Tuning an antibody against a DUF1330 protein

The surface this antibody covered in the models had two parts: a helical face, and a neighboring patch of strands that ran out into loops. It belonged to a DUF1330 domain-containing protein from Actinomycetes, and the binder was an Fv, a pair of heavy-chain and light-chain variable domains. All structures and effects on binding described here were computed, not observed in an experiment.

Target sequence: MTVQTVQLCVLLWARPGAAEALVAYEDKVLALLGEHGGRLVQRARADGADGRPDEIQLIEFASQEGYEGYMADPRRTALAGERDAAIARTDLYPVELAK

Starting antibody: VH: QVQLVQSGAEVKKPGASVKVSCKAFGYTFIAYYMHWVRQAPGQGLEWVGWIDPVTGETRYAQKFQGRVTMTRDTSISTAYMELSRLRSDDTAVYYCARGDFALRLALDSWGQGTMVTVSS VL: DIQMTQSPSSVSASVGDRVTIACQASQYINNRLNWYQQRPGKAPQLLIYKASNLYSGVPSRFSGSGSGTDFTLTINSLQPEDFATYYCQQYYSIPSTFGGGTKLEIK

Residues were numbered sequentially along each chain, without an antibody numbering scheme. At the start, heavy-chain T28, I30, A31 and Y32 in CDR-H1 lay against the target helix running through Q64, Y67, E68, M71 and A72. In CDR-H3, heavy-chain F101 sat among target V6, L8, Y67 and L92, while heavy-chain R104 and light-chain R32 both formed salt bridges with target E96. Each mutant was built on the best design so far, the current lead, and compared with it.

The first mutant, heavy-chain F101Y in CDR-H3, ranked worse than the starting antibody. Phenylalanine had nestled against target V6, L8, Y67 and L92, whereas the tyrosine version could not be placed reliably. Burying a hydroxyl in such hydrophobic surroundings may have been costly, though there was no dependable structure to confirm it.

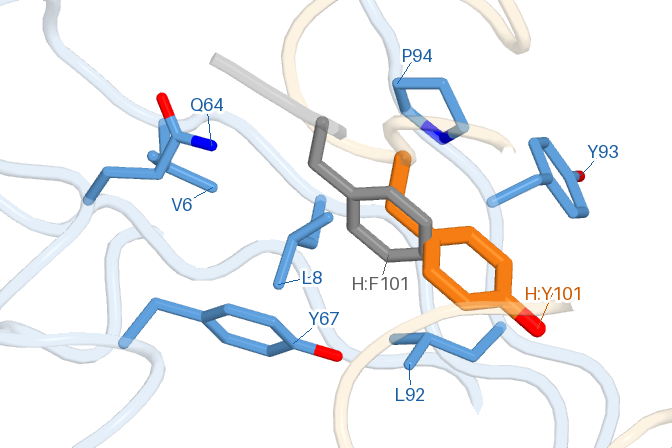
Heavy-chain F101Y near target V6, L8, Y67 and L92, with the old side chain in gray, the new one in orange and target residues in blue. Here and below, any dashes link polar atoms that lie close in one sampled model; the description keeps to bonds found in a majority of the models.

Heavy-chain T55P, in CDR-H2, left the ranking about where it was. Proline rested on target T90 just as threonine had, and elsewhere heavy-chain R104 lost its hydrogen bond to the backbone of target V95. The threonine hydroxyl seemed dispensable, and the starting antibody remained the current lead.

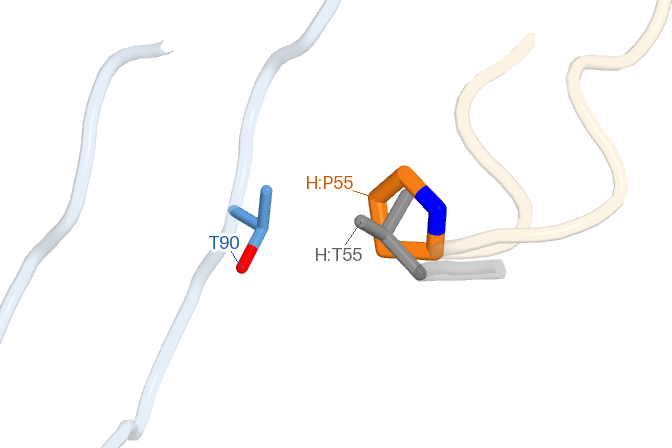
Heavy-chain T55P beside target T90.

With heavy-chain R104F in CDR-H3, the antibody outperformed the current lead in silico. Arginine had made a salt bridge with target E96 and a hydrogen bond to the V95 backbone. Phenylalanine gave up both and lay along target P94, V95 and E96. Heavy-chain T55, D100 and F101 each lost some packing too, so the ring's broader cover of this stretch probably mattered more. Exposed salt bridges compete with water and are often worth less than they look. R104F was carried forward.

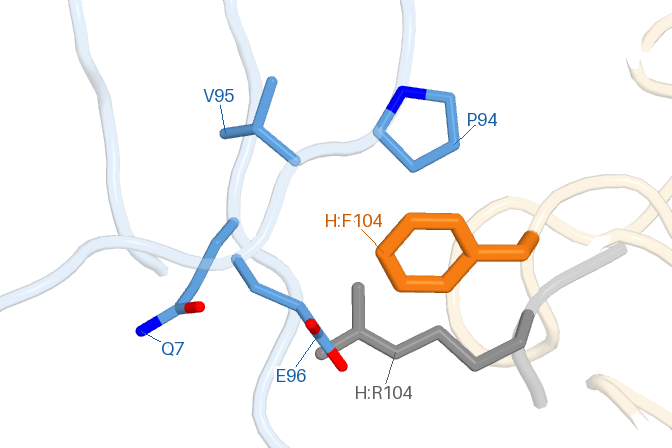
Heavy-chain R104F with target P94, V95 and E96.

Heavy-chain D100N, in the same loop, ranked better and joined the current lead. Both aspartate and asparagine only grazed target Q64, so direct contact explained little. The salt bridge between light-chain R32 and target E96, seen in the starting model, reappeared. Because the two side chains are nearly the same shape, removing the negative charge was a plausible source of the gain.

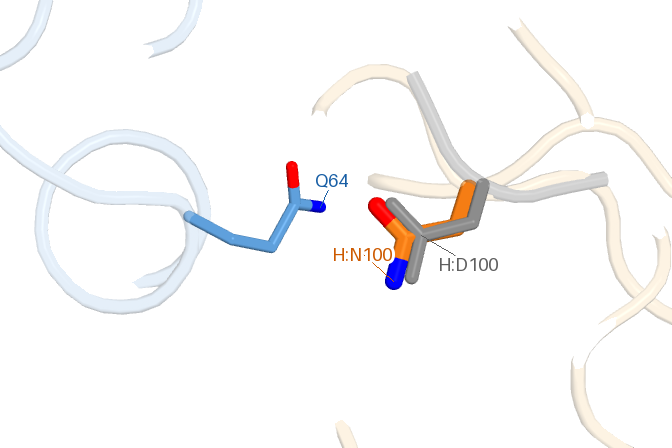
Heavy-chain D100N next to target Q64.

The next mutant combined heavy-chain N100F with the framework mutation light-chain Y49F, and it ranked far worse. In the current lead, the asparagine had brushed target Q64 and the tyrosine had hydrogen-bonded to target Q4. The mutant gave no trustworthy complex. A bulky ring at the base of CDR-H3, the missing hydroxyl, or both could have been responsible.

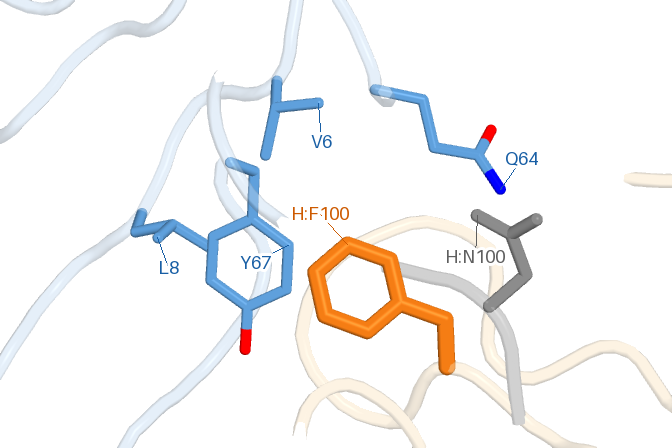
Heavy-chain N100F with target V6, L8, Q64 and Y67.

Heavy-chain F101V underperformed in silico. In the current lead, phenylalanine spanned target L8, Y67, L92 and P94, but valine reached only L8 and Y67. The backbone of neighboring heavy-chain A102 also lost its hydrogen bond to target Q64. Taken with the tyrosine result, this suggested a site that needed a side chain both large and nonpolar.

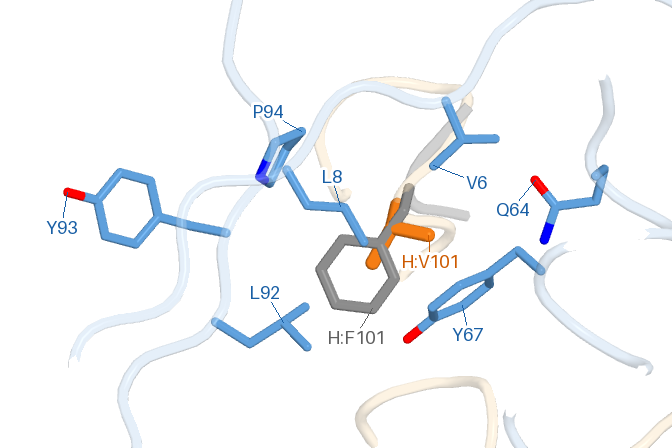
Heavy-chain F101V among target L8, Y67, L92 and P94.

Heavy-chain N100S came out about level with the current lead and was not adopted. Serine, like asparagine, hardly reached target Q64. The hydrogen bond from heavy-chain A102 to target Q64 and the salt bridge from light-chain R32 to target E96 both disappeared without an evident cost, which argued against that bridge being the reason D100N had helped.

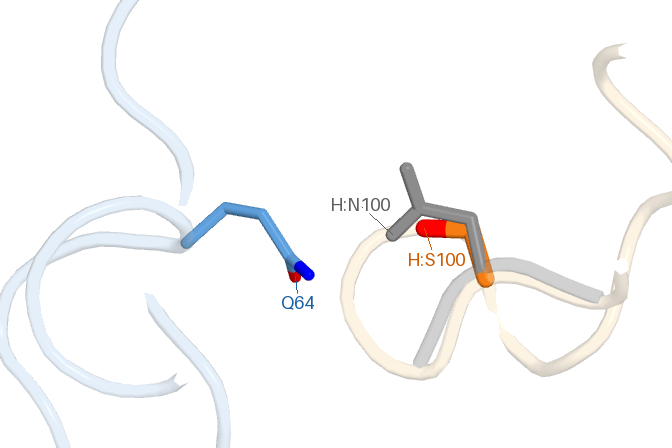
Heavy-chain N100S beside target Q64.

The CDR-H3 double mutant heavy-chain N100D/L105Y ranked worse. Aspartate formed a hydrogen bond with target Q64, and tyrosine touched target Y93 as well as the P94 that leucine had covered. Among backbone hydrogen bonds, heavy-chain A31 gained one to target Y67 and heavy-chain A102 lost one to target Q64. These contacts did not explain the decline. The restored charge fit the earlier comparison of aspartate with asparagine, but the tyrosine's own effect remained unknown.

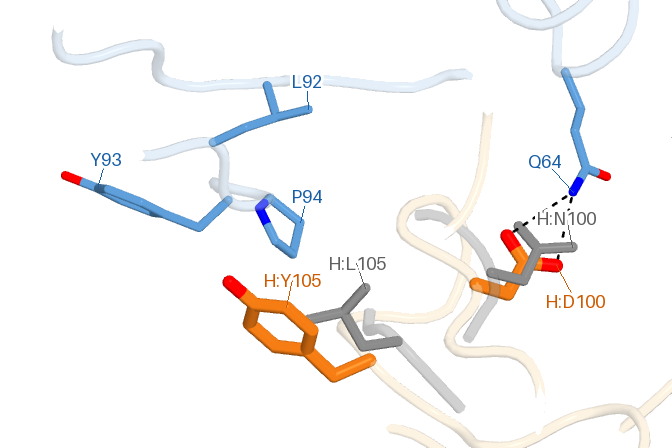
Heavy-chain N100D/L105Y with target Q64, Y93 and P94.

Heavy-chain Y33W/A102L, which changed CDR-H1 and CDR-H3 together, underperformed by a wide margin in silico. Tyrosine had hydrogen-bonded to the backbone of target L92, a residue that tryptophan scarcely met. Leucine packed against target V6 and Q64, and the backbone hydrogen bond at that position moved from target Q64 to Q4. Although heavy-chain A31 gained a bond to target Y67, heavy-chain I30, A31 and F104 lost their packing against target M71, E68 and V95, respectively. The added bulk may have shifted the whole fit, but neither mutation could be blamed alone.

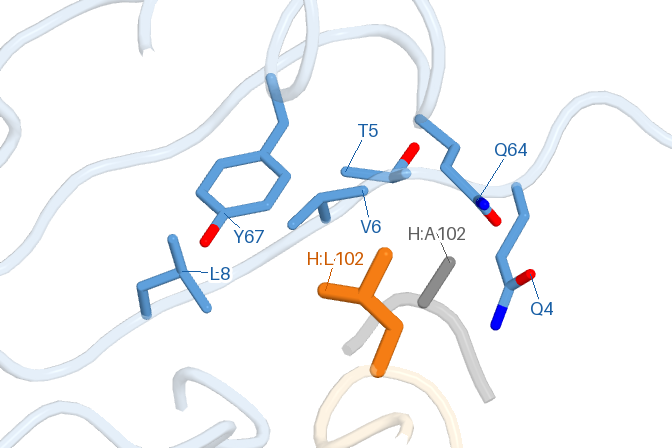
Heavy-chain A102L near target Q4, V6 and Q64.

The ranking was essentially unchanged by heavy-chain T55F. Threonine by now only skirted target R83 and T90, and phenylalanine made real contact with both. Around target Q64, heavy-chain N100 gained packing while heavy-chain Y32 lost a hydrogen bond. With threonine, proline and phenylalanine performing alike, this CDR-H2 position looked permissive, and threonine stayed.

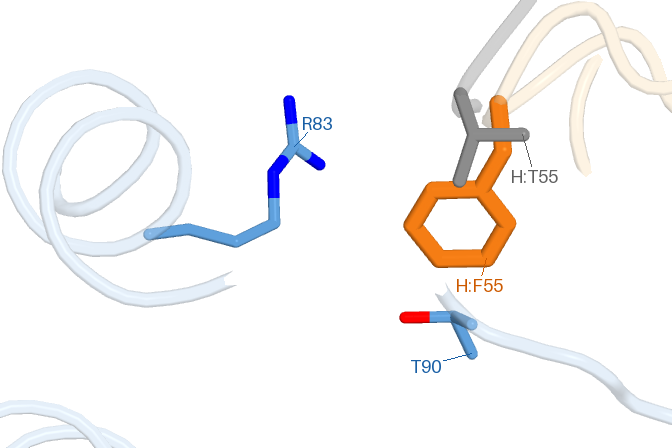
Heavy-chain T55F with target R83 and T90.

One position earlier, heavy-chain V54E outperformed the current lead in silico. Valine had fallen just short of packing against target M71 and R83. Glutamate reached both, formed salt bridges with target R76 and R83, and added a backbone hydrogen bond to R83. A longer, acidic side chain seemed to suit this basic corner of the helices, even though heavy-chain A102 lost its bond to target Q64. The mutation was kept.

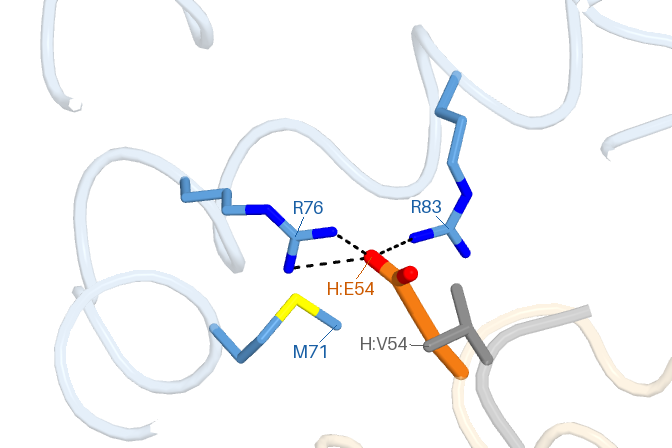
Heavy-chain V54E with target M71, R76 and R83.

Heavy-chain F104Q ranked worse. Where the ring had covered target P94, V95 and E96, glutamine retained only P94, and the salt bridge between light-chain R32 and target E96 was lost. Two flexible polar residues, arginine and glutamine, had now trailed phenylalanine, pointing to a preference for a broad nonpolar face.

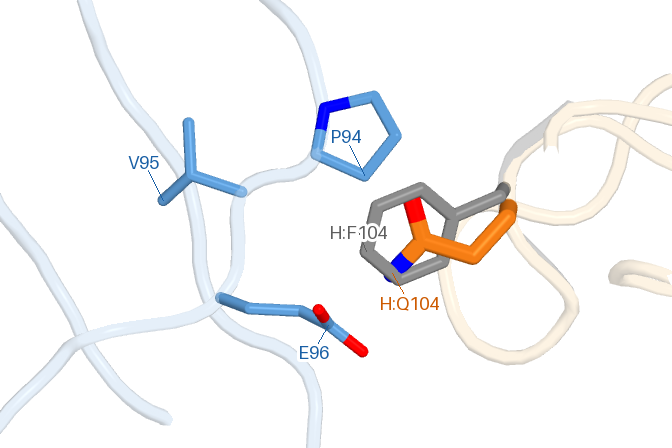
Heavy-chain F104Q alongside target P94, V95 and E96.

Pairing heavy-chain Y33F with light-chain Y91V gave a mutant that ranked better, and both mutations entered the current lead. Phenylalanine packed against target L92 in place of the tyrosine's hydrogen bond to its backbone, while heavy-chain A102 lost its packing against target Q64. The light-chain position, in CDR-L3, had no lasting contact with the target before or after. The gain could have come from nonpolar contact with the target leucine or from an indirect change in how the antibody's loops sat together.

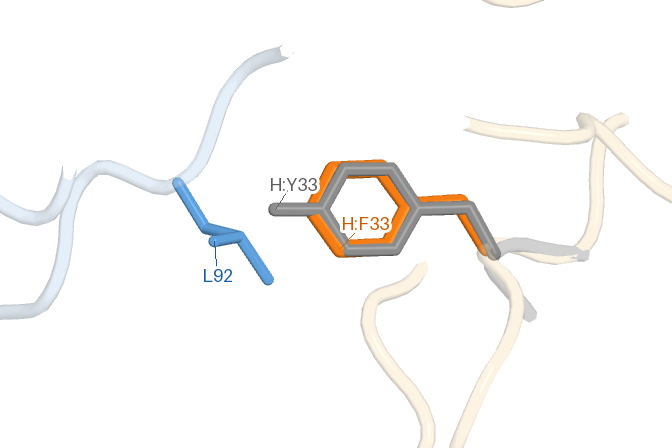
Heavy-chain Y33F beside target L92.

Heavy-chain A31R/R59N fell far below the current lead in the ranking. Alanine, in CDR-H1, had fitted against target Y67 and M71 with a backbone hydrogen bond to Y67, and the CDR-H2 arginine had stood near the like charge of target R89. No reliable binding arrangement emerged for the mutant. Easing that repulsion would ordinarily be expected to help, so crowding against the helix was a reasonable suspicion, although this pair could not establish it.

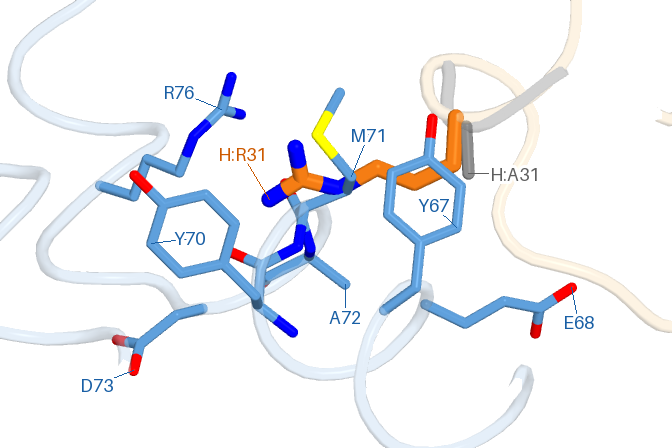
Heavy-chain A31R laid onto the earlier design's pose, with target Y67, E68, M71 and R76.

Tried on the updated current lead, heavy-chain N100S again ranked about the same. Asparagine now hydrogen-bonded to target Q64, which serine only brushed. Heavy-chain I30 and A102 gained packing against target M71 and Q64, respectively, and heavy-chain A31 lost its bond to target Y67. Asparagine stayed, but being small and neutral appeared to matter more than its hydrogen bond.

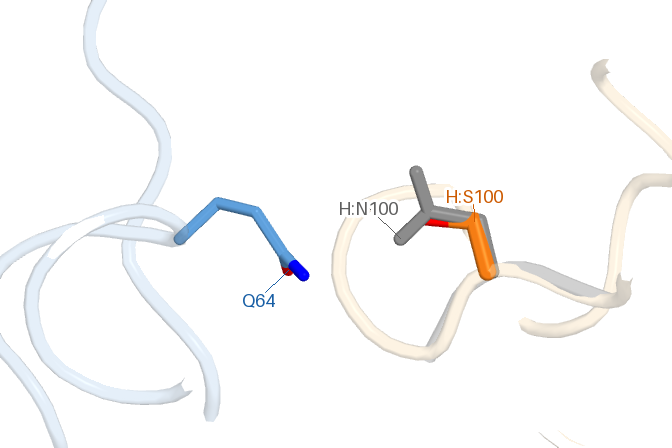
Heavy-chain N100S shown with target Q64.

Heavy-chain A31W underperformed heavily in silico. Alanine had held both its methyl group and its backbone close to the target helix at Y67 and M71, and with tryptophan no convincing complex was predicted. This single mutation supported the idea, also consistent with the arginine mutant, that the position had little room to spare.

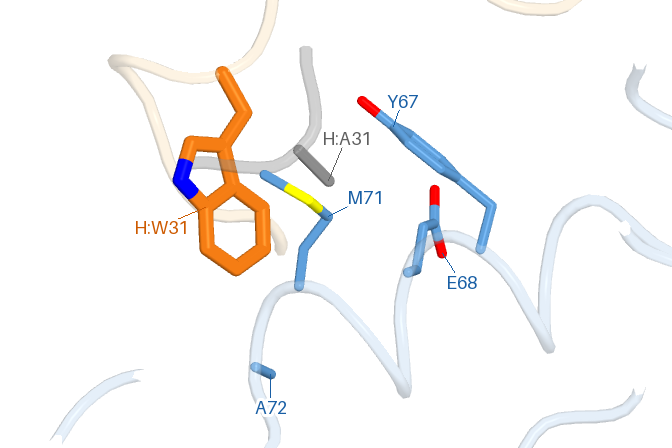
Heavy-chain A31W with target Y67, E68, M71 and A72.

The best design overall carried heavy-chain Y33F/V54E/D100N/R104F and light-chain Y91V. It ranked far better than the starting antibody, and its interface was predicted with confidence.

Final antibody: VH: QVQLVQSGAEVKKPGASVKVSCKAFGYTFIAYFMHWVRQAPGQGLEWVGWIDPETGETRYAQKFQGRVTMTRDTSISTAYMELSRLRSDDTAVYYCARGNFALFLALDSWGQGTMVTVSS VL: DIQMTQSPSSVSASVGDRVTIACQASQYINNRLNWYQQRPGKAPQLLIYKASNLYSGVPSRFSGSGSGTDFTLTINSLQPEDFATYYCQQVYSIPSTFGGGTKLEIK

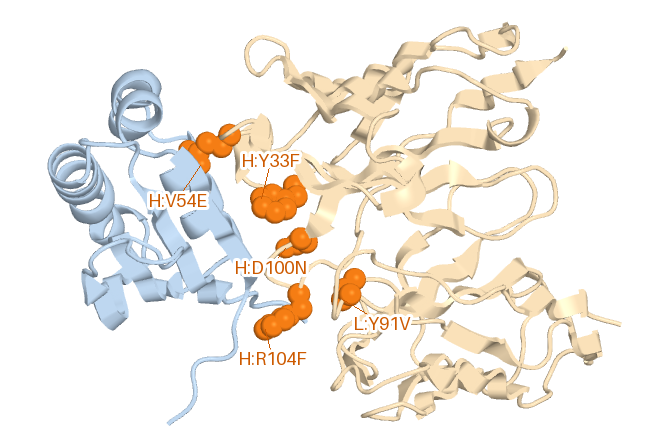
The whole final complex, with the target in pale blue, the antibody in pale orange and the side chains that differ from the start as orange spheres.

For this target, the predictions favored nonpolar rings over the strands and the adjoining loop. Heavy-chain F101 bridged target L8, Y67, L92 and P94, and heavy-chain F104 covered target P94 through E96. Every alternative tried at those two positions ranked worse. Heavy-chain F33 extended the patch at target L92, though its benefit was seen only together with light-chain V91. Around this core, the predictions favored an acid at heavy-chain position 54, whose salt bridge with target R76 persisted in the final model. Light-chain R32 and K50 paired with target E96, but neither was varied.

Along the target helix, the predictions favored compact residues: alanine at heavy-chain position 31, and uncharged asparagine or serine at heavy-chain position 100. They argued against bulk at the former and negative charge at the latter. Large side chains at heavy-chain positions 100 and 102, and tryptophan at 33, also called for caution, although that evidence came only from double mutants. Heavy-chain position 55 accepted very different residues, and extra contact there brought no predicted gain in binding.